# Designing a minibinder against the aq_1211 PilZ domain

The target is the PilZ domain of the uncharacterized protein aq_1211 from Aquifex aeolicus.

Target sequence: EKRQHVRVQPDKPIPVYIKEKDTVGSILDISVGGIGVFLKEKVVEPEEVVTLEFELEGEEIKTKGECRYTIPYRAGYRAGFKFVDLSTRYENIIGRYVM

Starting binder: MKQEIADIIEKRLKPVIDKEETIKAFLEAFKKAYDEASGIKDPEEFEDEIMAKLMKFTDEMGNPVEGIMLLEALDMAFDEVEKQNQ

Every structure and binding outcome here comes from computation, not from experiment.

## Candidate 1

If the binder carried L71->Q/K83->L, would its predicted binding get stronger?

Result: No, it is predicted to weaken sharply, so the starting design remains the baseline. On binder helix 4, L71 rests against target F38 and K40, while K83 only grazes target Q9. The mutant cannot be placed reliably. A polar glutamine may suit the F38 ring poorly, though neither mutation is tested alone.

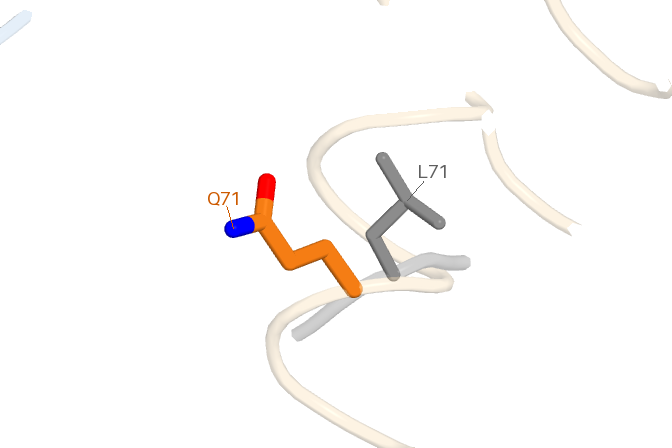
L71->Q with the old binder overlaid on the new pose, the old side chain gray and the new orange; target residues, blue in close-ups, are too distant to draw here. Here and below, any dashes link polar atoms that lie close in one sampled model; the text follows the consensus of the predictions, so the two can differ.

## Candidate 2

Would swapping the baseline for M69->W/D75->F improve the design?

Result: No, the prediction is a major setback. Binder M69 lies against target P13 and P15, and binder D75 hydrogen-bonds to target Y73 and forms a salt bridge with R74. No dependable pose emerges for the mutant. The bulky rings may crowd the interface, and phenylalanine can replace neither polar bond.

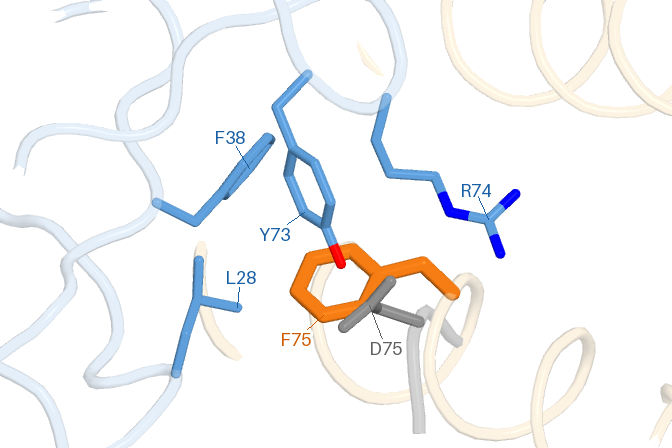
D75->F with target L28, F38, Y73 and R74.

## Candidate 3

Does A52->V/M55->Q/I68->Y help, hurt or make no difference?

Result: It hurts predicted binding badly. In the baseline, binder I68 nestles against target V24, G25, S26, F38 and K40. Binder M55 covers target F38 and A75, and binder A52 just reaches A75. Tyrosine may be too large and glutamine too polar, but the new pose is too uncertain to show the cause.

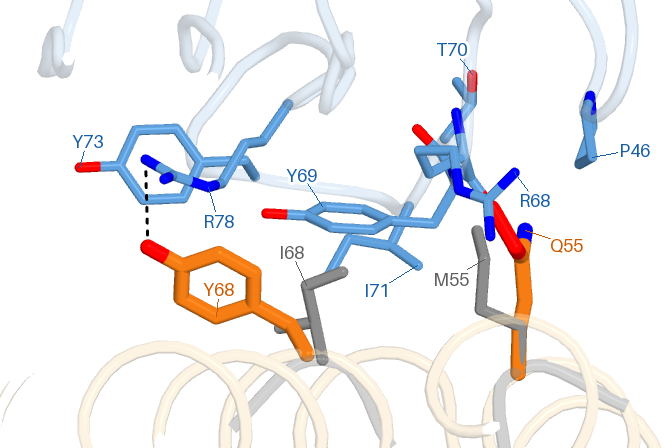
I68->Y and M55->Q, old binder overlaid on the new pose, with target residues including Y69, T70, I71 and Y73.

## Candidate 4

Is I68->Q/D75->V an upgrade?

Result: No, a predicted downgrade. Binder Q68 gains hydrogen bonds to target V24 and S26 but gives up isoleucine's packing against F38 and K40. Binder V75 still touches target Y73 and R74, without aspartate's hydrogen bond or salt bridge. Nearby, binder E72 loses its bond to the target I14 backbone. The new contacts apparently fail to repay these losses.

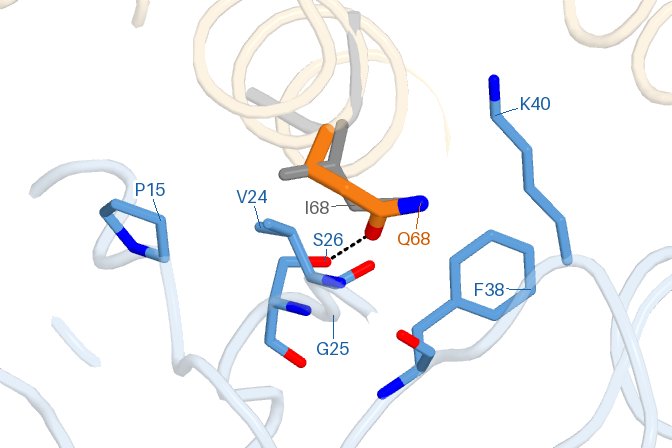
I68->Q with target P15, V24, G25, S26, F38 and K40.

## Candidate 5

With D59->V/E72->S, would the binder be expected to hold the target more tightly?

Result: No, modelled binding is far weaker. Binder D59 normally pairs with target K40, while binder E72 contacts target P13 and S26 and hydrogen-bonds to the I14 backbone. Valine cannot form a salt bridge and serine has less reach. Without a trustworthy pose or separate tests, the blame stays unassigned.

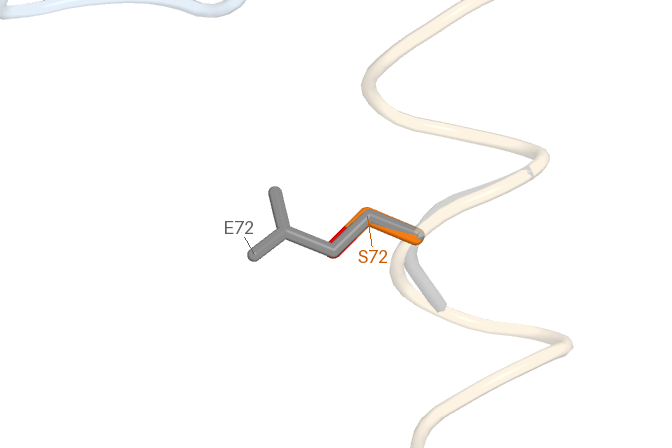
E72->S, old binder overlaid on the new pose, with no target residue near enough to draw.

## Candidate 6

Would replacing the baseline with M69->K/M76->Q be an improvement?

Result: No, a large predicted setback, with no convincing placement on the target. The two binder methionines cover a proline-rich stretch: M69 meets target P13 and P15, and M76 meets target P10, K12 and P13. Charged or polar replacements probably match these nonpolar rings less well.

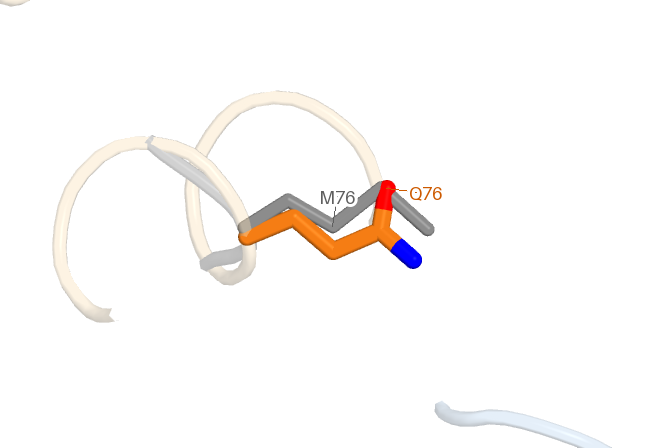
M76->Q, old binder overlaid on the new pose, with no target residue within drawing range.

## Candidate 7

How does R12->K/K56->P/D79->N rate: helpful, harmful or neutral?

Result: It helps greatly in the prediction and becomes the baseline. Binder K12 keeps arginine's hydrogen bond to the target D11 backbone. Binder N79 trades a salt bridge with target R74 for a hydrogen bond, and binder position 56, in helix 3, makes no lasting target contact before or after. These contacts do not explain so large a gain, and no single mutation can take the credit.

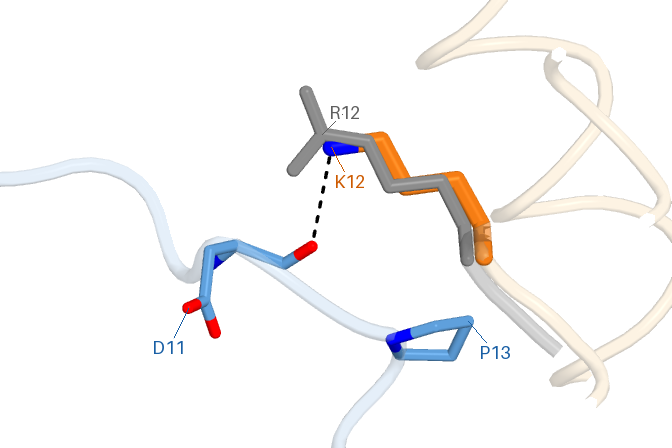
R12->K with target D11 and P13.

## Candidate 8

Does P64->T/K83->H count as an upgrade?

Result: No, it is a computed downgrade. On binder helix 4, position 64 only brushes target V24 as either proline or threonine, and position 83 has no consistent partner either way. The contacts leave the decline unexplained.

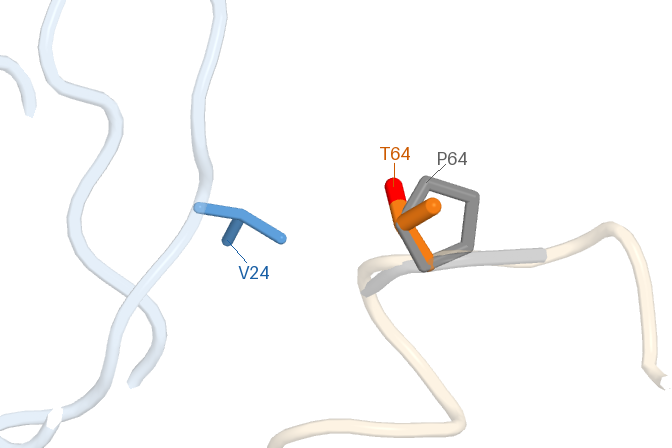
P64->T with target V24.

## Candidate 9

If the binder carried K12->L/F78->Q, would modelled binding strengthen?

Result: No, it is expected to weaken greatly. Binder L12 loses lysine's hydrogen bond to the target D11 backbone, and binder Q78 hardly reaches target R74, against which phenylalanine packs. A new salt bridge from binder D48 to target R74 does not rescue the candidate. The lost bond, the lost ring or both may be responsible.

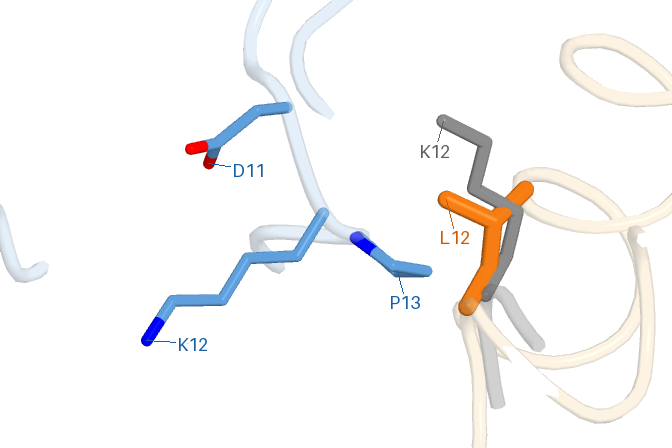
Binder K12->L with target D11, K12 and P13.

## Candidate 10

Would trading the baseline for K24->E/E72->Q improve the design?

Result: Yes, a slight predicted improvement, and both mutations carry forward. Binder Q72 keeps glutamate's contacts with target P13 and S26 and adds hydrogen bonds to the I14 and I27 backbone. An amide can both donate and accept such bonds, which may help. Binder position 24, on helix 2, has no steady target contact, but an indirect contribution remains possible.

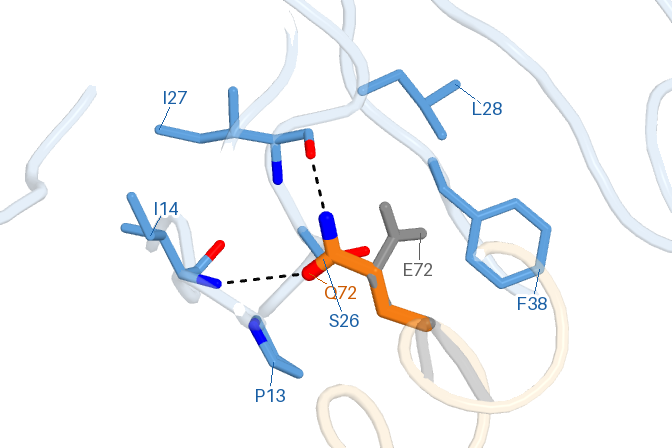
E72->Q with target P13, I14, S26, I27, L28 and F38.

## Candidate 11

Is M55->L/Q72->S helpful, harmful or neutral?

Result: It helps slightly by prediction and becomes the baseline. Binder L55 retains methionine's contact with target K40 but not A75. Binder S72 keeps only the packing against target P13, dropping glutamine's hydrogen bonds. Losing contacts does not explain a gain, but it suggests those bonds are dispensable. Since serine is tolerated here, D59->V becomes the likelier culprit in candidate 5, although the surrounding sequence differs.

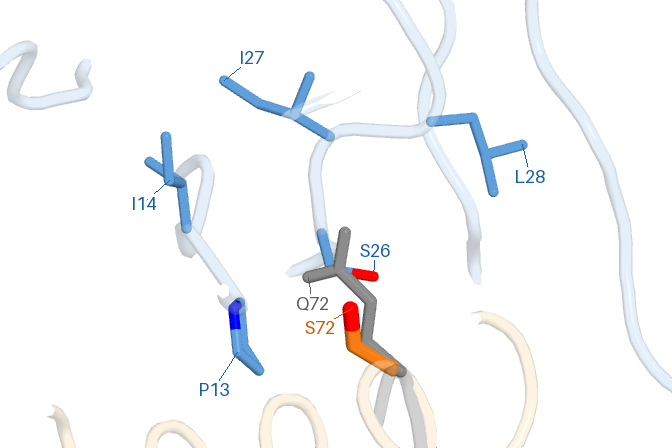
Q72->S with target P13, I14, S26, I27 and L28.

## Candidate 12

Is E47->W/P64->L an upgrade?

Result: No, a modelled downgrade. Binder L64 sits more fully against target V24 than proline does, but binder W47 only skims target R74, where glutamate forms a salt bridge. Losing that charge pair plausibly outweighs the added packing.

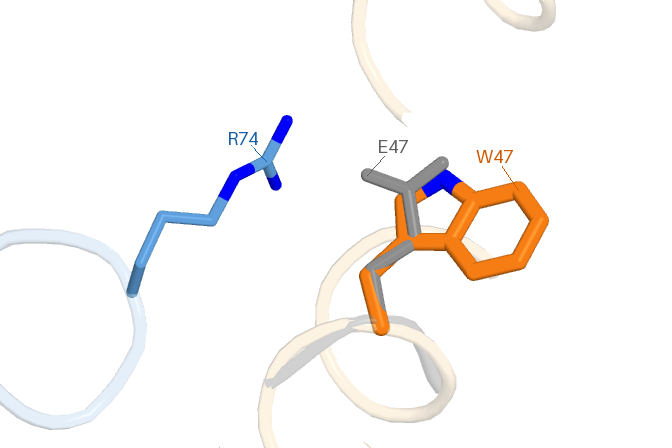
E47->W with target R74.

## Candidate 13

Would K12->R/M69->L strengthen predicted binding?

Result: No, predicted binding stays about the same, and the baseline is kept. Binder R12 preserves the hydrogen bond to the target D11 backbone and adds packing there. Binder L69 covers target P13 and P15, as methionine does, and also reaches I14. Both swaps conserve side-chain character, which probably explains the even result.

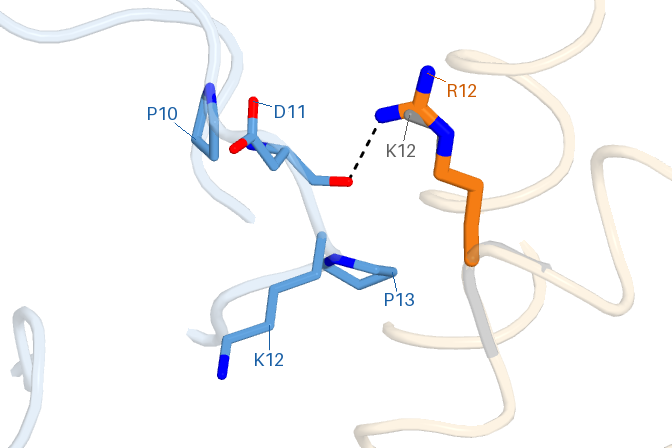
Binder K12->R with target P10, D11, K12 and P13.

## Candidate 14

Would exchanging the baseline for I68->H/F78->Y improve the design?

Result: No, a severe setback is predicted, and the mutant finds no reliable pose. Histidine puts a polar ring where binder I68 fits against target V24, G25, S26, F38 and K40. Tyrosine adds a hydroxyl to the ring that meets target R74. Position 68 is the stronger suspect, since every candidate altering it fares worse, though always alongside other mutations.

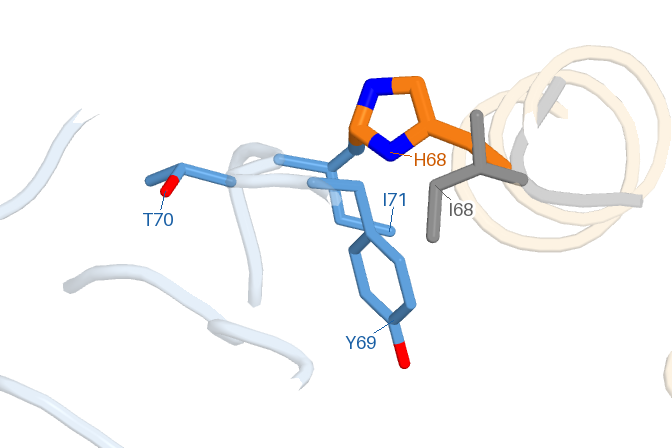
I68->H, old binder overlaid on the new pose, with target Y69, T70 and I71.

## The best design and what the target favors

Candidate 11 is the best overall, carrying R12->K/K24->E/M55->L/K56->P/E72->S/D79->N relative to the start. Its interface is modelled with confidence, and its predicted binding is far better than the starting design's.

Final binder: MKQEIADIIEKKLKPVIDKEETIEAFLEAFKKAYDEASGIKDPEEFEDEIMAKLLPFTDEMGNPVEGIMLLSALDMAFNEVEKQNQ

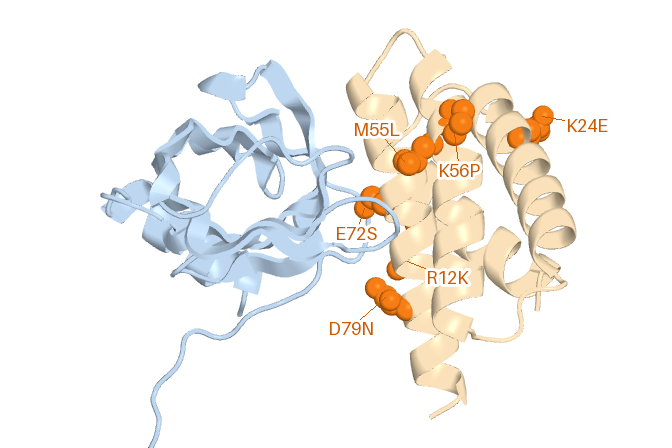
The final complex, with the target pale blue, the binder pale orange and side chains that differ from the start as orange spheres.

The predictions favor a nonpolar center on binder helix 4. I68 lies across target V24, G25 and S26 and joins binder L71 against target F38 and K40. Binder V65, M69 and M76 cover the target's prolines, with leucine apparently acceptable at 69.

Around that center, they favor partners for the target's positive charges. Binder T58 and D59 engage target K40. Target R74 meets the binder's acidic E47, D75 and E82, the amide of N79 and the ring of F78. At binder position 12, either lysine or arginine reaches the target D11 backbone, while binder position 72 accommodates glutamate, glutamine or serine.

Because mutations are tested in groups, the warnings are inferences. The predictions argue against polar or bulky aromatic replacements in the nonpolar center, against hydrophobic replacements for the binder's acids at 47, 59 and 75, and against giving up the hydrogen-bond donor at 12 together with the ring at 78.